Designing an antibody against a DUF2789 protein

A glutamate on one of the target's helices sits where the two antibody chains meet, with two heavy-chain aromatic rings and a light-chain arginine against it. The target is a DUF2789 domain-containing protein from Pseudomonadota, and the binder is an antibody Fv. Every structure and outcome here comes from a model's prediction, and none from experiment.

Target sequence: MDTSPHNFAALFKQLGLPNSHQEIDAFLAAHRLADGQALADAPFWNAAQAEFLREALEEDSDWAEEVDELACRLSR

Starting design: VH: QVQLVQSGAEVKKPGASVKVSCKASGYTFTDYFINWMRQAPGQGLEWMGWIYPKDGGTTYADKFQGRVTFTLDTSISTAYMELSRLRSDDTAVYYCARSDVETFTGALDYWGQGTLVTVSS VL: DVVMTQSPLSLPVTLGQPASISCRSSQSVTSGVGVSNLHWYLQKPGQSPQLLIYLASDRYSGVPDRFSGSGSGTDFTLKISRVEAEDVGVYYCMQVFDELRTFGQGTKLEIK

Predicted structure:
């Protein structure tokens, strides 16, 4: 899946995060999921962000592909 | 303790350039963006842009695009702001401040003491 | 081009009384999940600005609980429940919109 900054820019804006190319790269470099940790359970989300991420995957929303790729990028 | 210490006051003539330094200590320099602001006498704060010390990436506010340049010397944990083709209305106190990459809110939690730049005609 | 408008611009207050400062944006700064990228700063006389409130309502470390922030969308409020002498200064709101940051014009709080 193409996870260009434009796709992530929209996701980051939805999450209420700064969403420039550089800020997205900085976020991805600064955060990692623990082995086996679900994306929505990571400690760096607030409750609303976590719920959005959980629902996007559980309900196969229009965001599901971007959220799956976010989880992949944070697992590296 | 986290500190941002800026270079001293400058007096410049119109048409010159000025370079203000901002030396960081007490934290991992590459974990925070360095933002630059200015405040003309008796006026409010104005954001000029930021630089990311990890890779040197920059964003400049449109008003300053083409006149301002942000640079780094990571070996001494120092950021620089250079403003060229100075005009009298560039007279201001210039501030650096950091924003946390980890919390990622864009909030400016620590500020330098400010550097007065006076441009006299 | 987000414009941040503060009111009032000048706020004289009697010690121990409440104070309220408004910040209005020309566009919503609240995300789809309800996160508001709106921060408040105090610049005391002769000092650099200091962070008070981030994300509209979260107090920064060491900020007394007499300070509170609220609001969403385009309308935000900073409240001080009981003004103390050390609260004198200029209060600024700041928004983060995409990659841009914009300050309000400031509200000068003075003791009457």
């Amino acid at each position: 899946m193409d996870t260009s900054p434009h796709n992530f820019a929209a996701l980051f804006k939805q999450l209420g995060l700064p969403n420039s190319h550089q800020e997205i790269d900085a976020f991805l470099a600064a955060h990692r999921l623990a082995d086996g940790q679900a994306l929505a359970d990571a400690p760096f989300w607030n409750a609303a962000q976590a719920e959005f991420l959980r629902e996007a995957l559980e309900e196969d929303s229009d965001w599901a592909e971007e959220v799956d790729e976010l989880a992949c990028r944070l697992s590296r | 303790q986290v500190q941002l210490v800026q270079s001293g006051a400058e007096v410049k003539k119109p048409g010159a350039s000025v370079k203000v330094s901002c030396k960081a200590s007490g934290y991992t320099f590459t974990d925070y963006f360095i933002n630059w602001m200015r405040q003309a006498p008796g006026q409010g704060l104005e954001w000029m842009g930021w630089i990311y010390p990890k890779d040197g990436g920059t964003t400049y506010a449109d008003k300053f695009q083409g006149r301002v340049t942000f640079t780094l010397d990571t070996s001494i944990s120092t950021a620089y702001m250079e403003l060229s083709r100075l005009r009298s209305d560039d007279t201001a106190v210039y501030y650096c401040a950091r924003s946390d990459v980890e919390t990622f809110t864009g909030a400016l939690d620590y500020w330098g003491q400010g550097t007065l730049v006076t441009v006299s005609s | 081009d987000v414009v941040m408008t503060q009111s009032p611009l000048s706020l004289p207050v009697t010690l121990g009384q409440p104070a309220s400062i408004s910040c209005r944006s020309s566009q919503s700064v609240t995300s789809g999940v309800g996160v508001s990228n709106l921060h408040w700063y105090l610049q005391k006389p002769g000092q650099s600005p200091q962070l008070l409130i981030y994300l509209a309502s979260d107090r920064y470390s060491g900020v007394p609980d007499r300070f509170s922030g609220s609001g969403s969308g385009t309308d935000f409020t900073l409240k001080i429940s009981r003004v103390e002498a050390e609260d004198v200064g200029v209060y600024y709101c700041m928004q983060v919109f995409d990659e841009l940051r914009t300050f309000g014009q400031g509200t000068k709080l003075e003791i009457k």

Numbering runs sequentially along each chain, not by an antibody scheme. The glutamate is target E23. At the start, the heavy chain covers the target helix containing Q22 to F27, while the light chain mainly meets target K13 to G16, where another helix gives way to a loop. Each round modifies the baseline, the best design so far.

Round 1. Relative to the baseline, light-chain D98→H/R101→W makes the predicted interaction neither stronger nor weaker, and the pair is not kept. Both CDR-L3 salt bridges disappear: H98 only grazes target K13, though W101 still hydrogen-bonds to target E23. New backbone hydrogen bonds, from light-chain G32 and F97 to target Q14 and N19, may offset the loss.

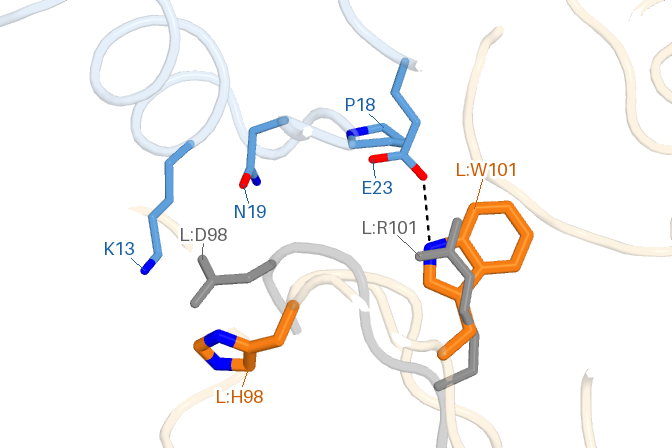
Light-chain D98→H/R101→W, with old side chains gray, new ones orange, and target K13, P18, N19 and E23 blue. In every panel, a dashed line is a polar contact in that particular model; some don't hold up in repeat predictions, and the text doesn't count them.

Round 2. With heavy-chain F104→P/light-chain S31→A, predicted affinity stays about level, so the baseline stands. In CDR-H3, the proline keeps target F27 and trades A26 for P18. In CDR-L1, the alanine touches target Q14 but cannot make the serine's hydrogen bond, while light-chain G32 gains a backbone bond to Q14. The two effects cannot be separated here.

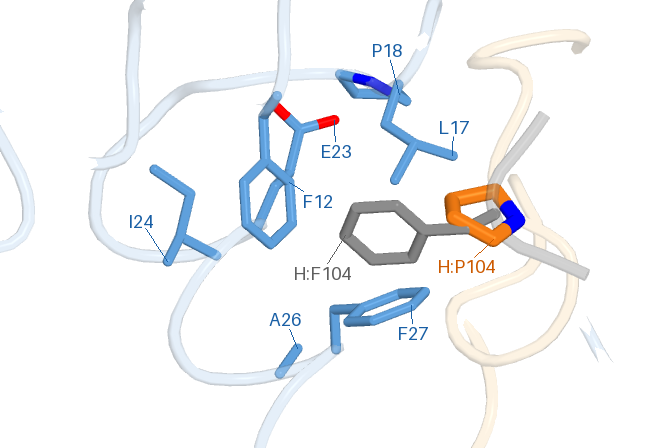
Heavy-chain F104→P with target residues including P18, A26 and F27.

Round 3. I'd call light-chain G32→K neutral for predicted binding, and it is not carried forward. This CDR-L1 glycine scarcely reaches target Q14, whereas the lysine rests against it. A flexible side chain loses freedom when it settles on a surface, which may cancel the benefit.

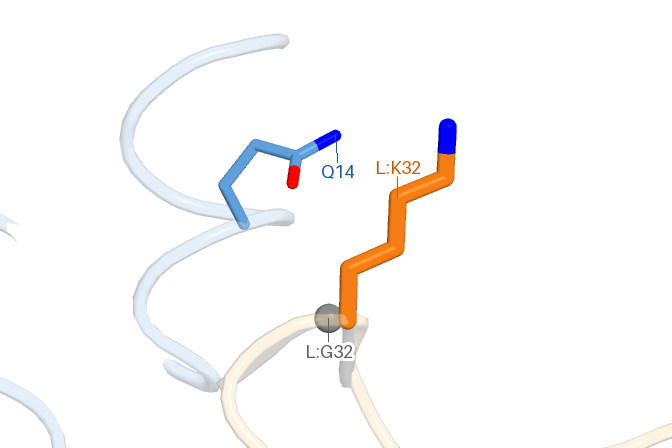
Light-chain G32→K beside target Q14.

Round 4. Light-chain S31→N/D98→S makes the predicted interaction far weaker than the baseline's and is discarded. The original residues supply a hydrogen bond to the target Q14 backbone and a salt bridge to target K13. The variant cannot be placed reliably on the target, so its contacts are unknown, and neither substitution can be blamed alone.

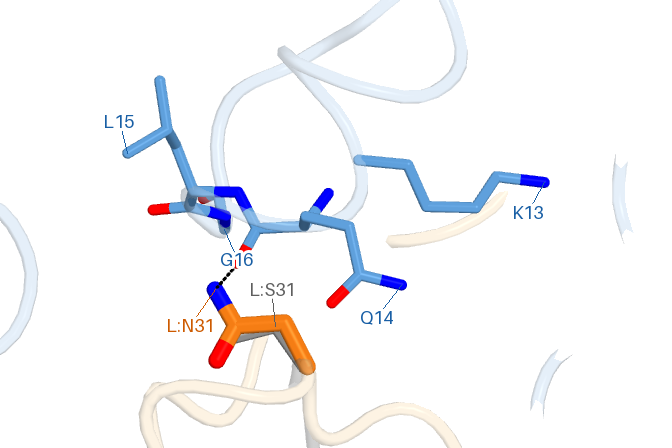
Light-chain S31→N with target K13, Q14, L15 and G16.

Round 5. With light-chain V35→Y, affinity is expected to decrease, so the valine stays. It sits in CDR-L1 against target G16, a loop residue with no side chain. Such a close approach may leave no room for a tyrosine ring, although the modelled complex is too uncertain to show this.

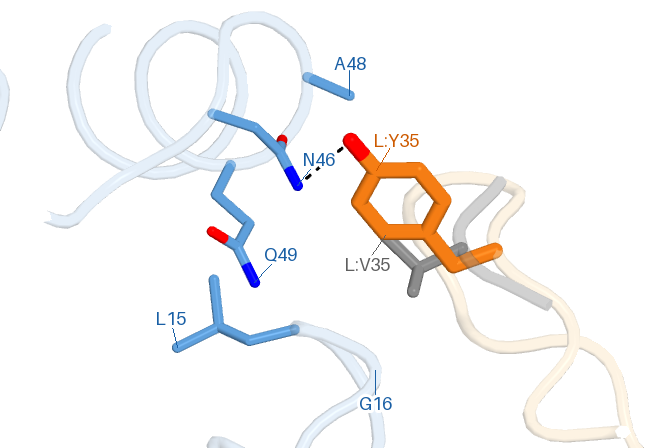
Light-chain V35→Y with target L15, G16, N46, A48 and Q49.

Round 6. I'd call heavy-chain T103→E/G106→F a winner for predicted binding, and this CDR-H3 pair enters the baseline. The glycine only brushes target P18, but the phenylalanine lies against both P18 and E23, while light-chain E99 loses touch with target S20. Aromatic rings pack well on proline, and position 103 has no consistent target contact before or after. F106 is thus the likelier contributor, though this round does not isolate it.

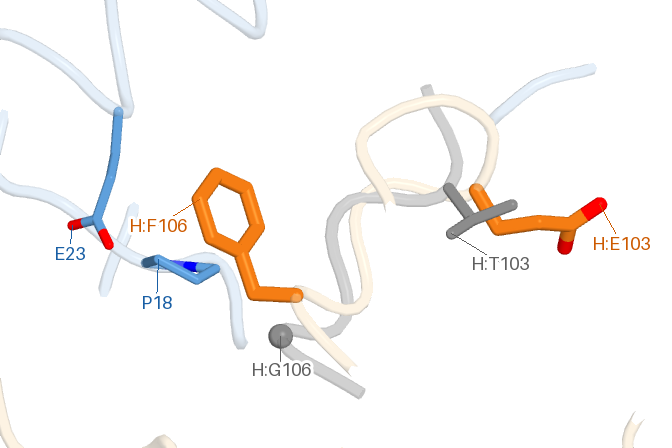
Heavy-chain T103→E/G106→F with target P18 and E23.

Round 7. Relative to the new baseline, heavy-chain F106→Y/light-chain R101→L makes the modelled interaction much weaker and is dropped. Both original residues meet target E23, one by packing and the other by a salt bridge. No dependable arrangement emerges for the variant. Crowding the glutamate with a hydroxyl or removing its positive partner could each be costly.

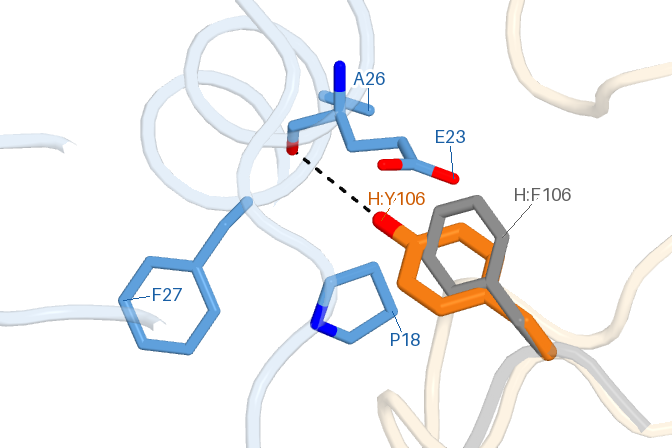
Heavy-chain F106→Y with target P18, E23, A26 and F27.

Round 8. With heavy-chain F106→L, predicted affinity falls, and the phenylalanine is retained. Leucine still reaches target P18 and E23, which suggests that a broad, flat ring covers them better than a branched chain. Other contacts shift too: heavy-chain Y52 and F104 lose target Q22 and H31, while heavy-chain W50 and light-chain E99 gain target E23 and S20.

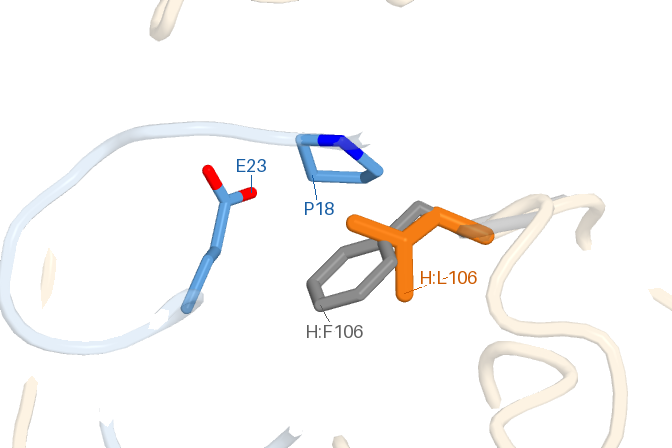
Heavy-chain F106→L beside target P18 and E23.

Round 9. I'd call light-chain S31→G a loser for predicted binding, so the serine remains. Its hydrogen bond to the target Q14 backbone gives way to glancing contact with target K13, Q14 and G16. Backbone carbonyls near the end of a helix often lack partners, and the serine hydroxyl plausibly supplies one.

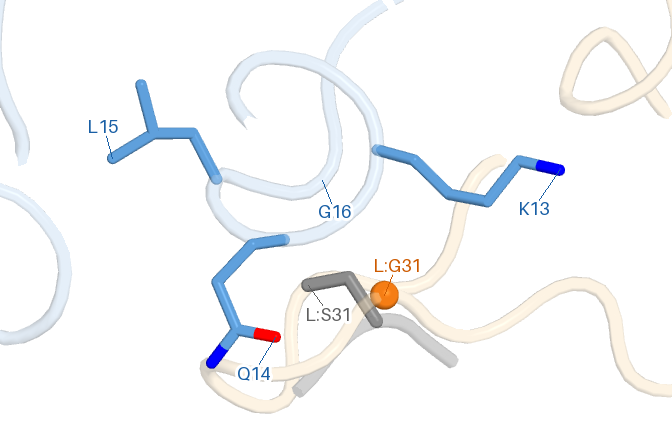
Light-chain S31→G with target K13, Q14, L15 and G16.

Round 10. Heavy-chain F104→P, now alone, makes the predicted interaction stronger and joins the baseline. The phenylalanine touches target L17, A26, F27 and H31, and the proline keeps only F27 and H31. Elsewhere, heavy-chain W50 gains target E23, and light-chain F97 forms a backbone hydrogen bond to target K13. Proline restricts the backbone and may hold CDR-H3 in a useful shape. In round 2, the accompanying alanine or the different baseline may have masked this benefit.

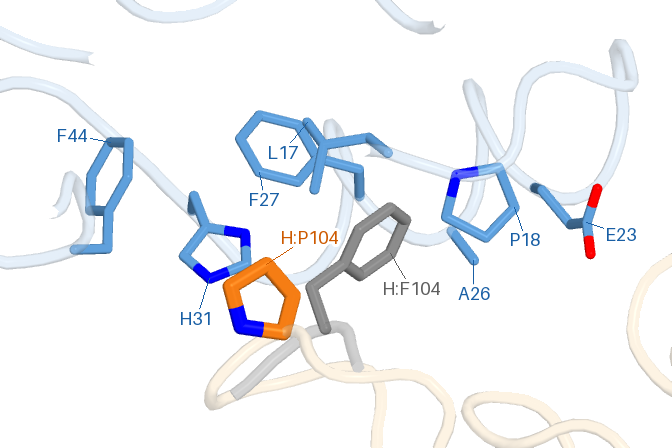
Heavy-chain F104→P with target residues including L17, A26, F27 and H31.

Round 11. With heavy-chain F33→D, affinity is predicted to drop sharply, and the baseline holds. This CDR-H1 ring lies on target Q22, E23 and A26. Aspartate removes that nonpolar surface and would put a negative charge near E23. Repulsion is a reasonable inference, but there is no trustworthy structure to check it against.

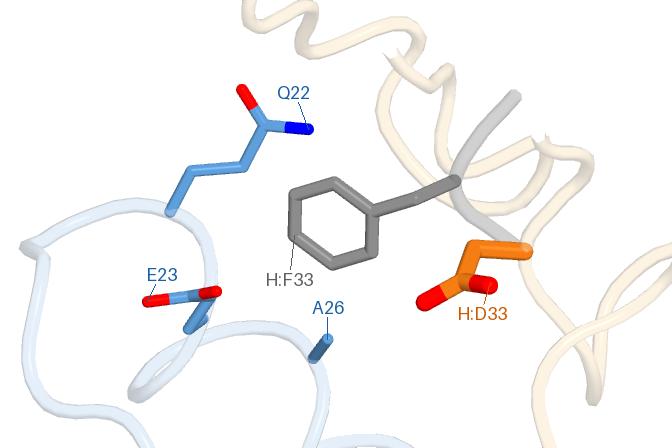
Heavy-chain F33→D with target Q22, E23 and A26.

Round 12. I'd call heavy-chain F33→L a winner for modelled binding, and it is carried forward. Leucine retains only the contact with target E23, but in CDR-H2, heavy-chain Y52 now packs against and hydrogen-bonds to target D25, and heavy-chain D55 hydrogen-bonds to target Q22. A smaller side chain that remains nonpolar seems to let the neighbouring loop settle onto the helix.

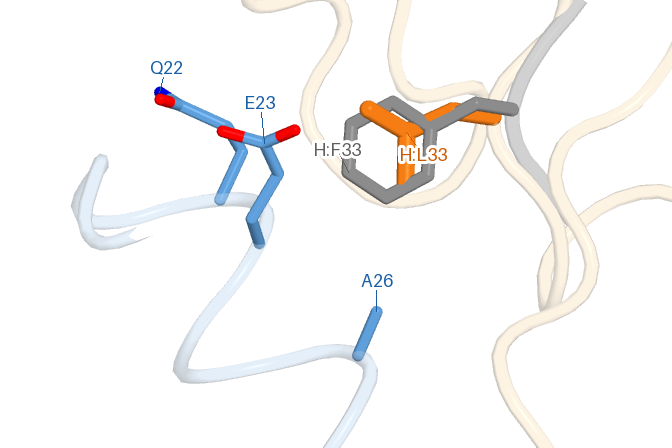
Heavy-chain F33→L with target Q22, E23 and A26.

Round 13. Relative to that baseline, heavy-chain P104→W makes the predicted interaction weaker and is set aside. Where proline touches target F27 and H31, tryptophan spreads over target L17, F27, F44 and Q49 and hydrogen-bonds to the F44 backbone. These richer contacts do not explain the result. Loop shape may matter more, and heavy-chain D55 also stops packing against target Q22.

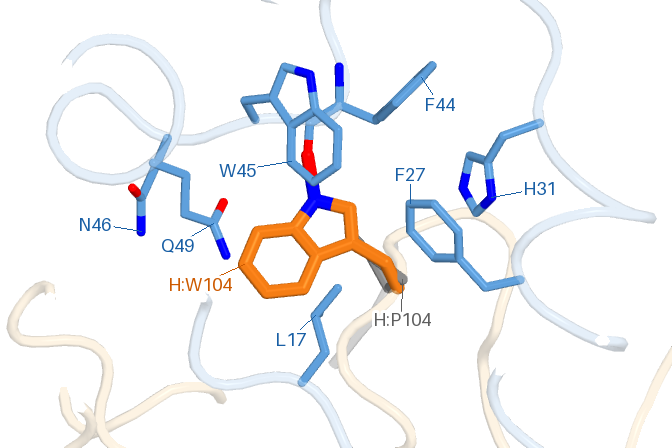
Heavy-chain P104→W with target residues including L17, F27, H31, F44 and Q49.

Round 14. With heavy-chain Y52→S, computed affinity decreases, so the tyrosine stays. It spans target Q22, D25 and A26 and hydrogen-bonds to D25, whereas serine reaches only Q22. Heavy-chain D55 and light-chain V33 also lose packing against target Q22 and A48. A hydroxyl apparently needs the ring's reach and surface to be useful here.

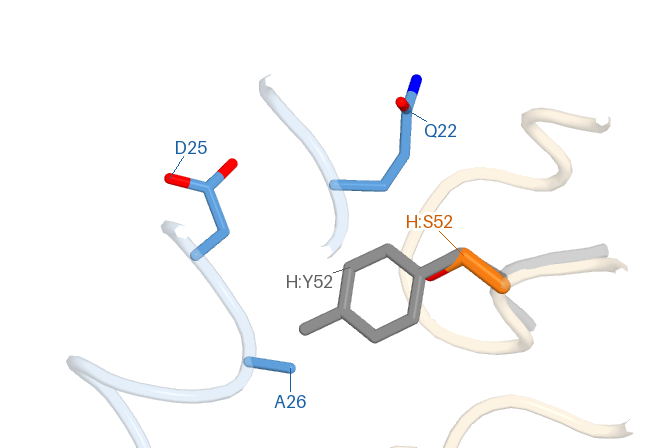
Heavy-chain Y52→S with target Q22, D25 and A26.

Round 15. I'd call light-chain V33→Y a loser for predicted binding, and it is not kept. This CDR-L1 valine nestles among target Q14, L15, A48 and F52, with its backbone hydrogen-bonded to that of Q14. Tyrosine touches only Q14 and F52 and loses the bond, probably because it is too large to sit as deeply in this mostly nonpolar patch.

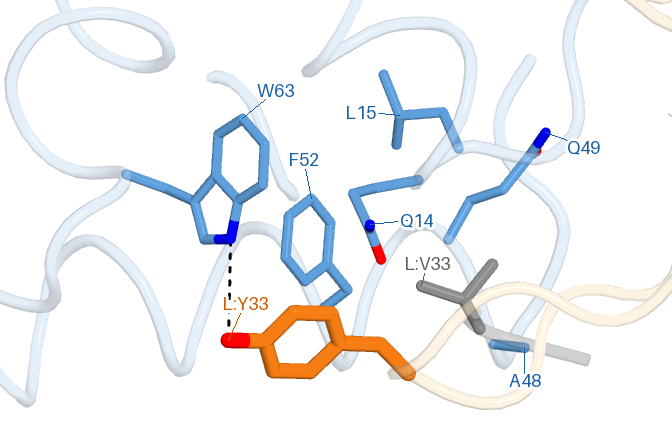
Light-chain V33→Y with target residues including Q14, L15, A48 and F52.

Round 16. Light-chain F97→I leaves the predicted interaction about as strong as before, and the baseline is unchanged. This CDR-L3 position gives up its packing and backbone hydrogen bond with target K13, and isoleucine finds no lasting contact. Light-chain D98 may compensate, since it gains a salt bridge to K13 and touches target N19.

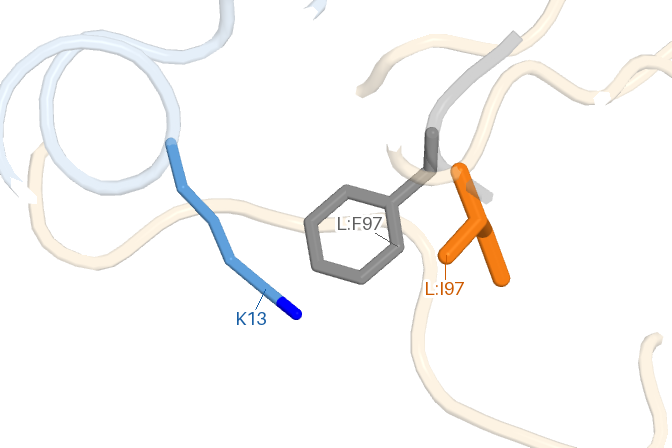
Light-chain F97→I beside target K13.

Round 17. With light-chain S31→V, affinity is expected to decrease, and the serine again stays. Valine rests on target G16 but has no hydroxyl to offer the Q14 backbone, and light-chain V33 shifts its packing from target Q14 to Q49. The salt bridge between light-chain D98 and target K13 returns, apparently without making up the difference.

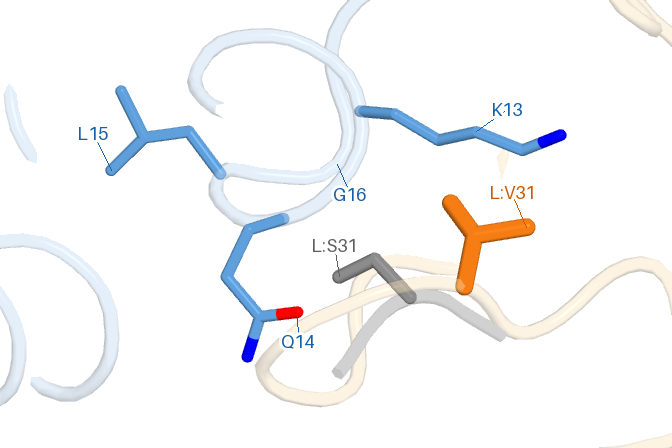
Light-chain S31→V with target K13, Q14, L15 and G16.

The best design overall is the baseline from round 12, carrying heavy-chain F33→L/T103→E/F104→P/G106→F and the original light chain. It is predicted to bind far better than the start, and its interface is modelled with confidence.

Final design: VH: QVQLVQSGAEVKKPGASVKVSCKASGYTFTDYLINWMRQAPGQGLEWMGWIYPKDGGTTYADKFQGRVTFTLDTSISTAYMELSRLRSDDTAVYYCARSDVEEPTFALDYWGQGTLVTVSS VL: DVVMTQSPLSLPVTLGQPASISCRSSQSVTSGVGVSNLHWYLQKPGQSPQLLIYLASDRYSGVPDRFSGSGSGTDFTLKISRVEAEDVGVYYCMQVFDELRTFGQGTKLEIK

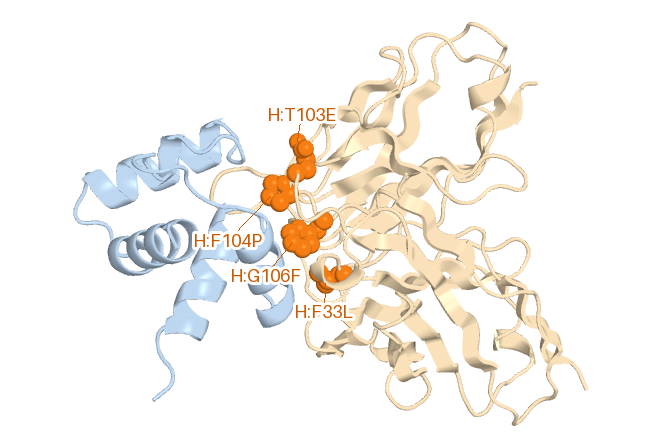
The final complex, with the target pale blue, the binder pale orange, and side chains that differ from the start as orange spheres.

Around target E23, the predictions favor nonpolar packing, with an aromatic phenylalanine at heavy-chain 106 that also covers target P18, and the more compact leucine at heavy-chain 33. Heavy-chain W50 packs alongside, and light-chain R101 supplies a salt bridge, though neither is tested alone. Along the same helix, they favor a long, hydrogen-bonding tyrosine at heavy-chain 52 for target D25, and a rigid proline at heavy-chain 104 against target F27 and H31.

Around target Q14 to G16, they favor small light-chain residues: serine at 31 to bond with the backbone, and valines at 33 and 35 for close packing. Light-chain 32 and 97 appear more tolerant. The predictions argue against tyrosine at light-chain 33 or 35, removing the hydroxyl at light-chain 31, aspartate at heavy-chain 33, and large aromatic rings at heavy-chain 104, even though those rings touch more of the target.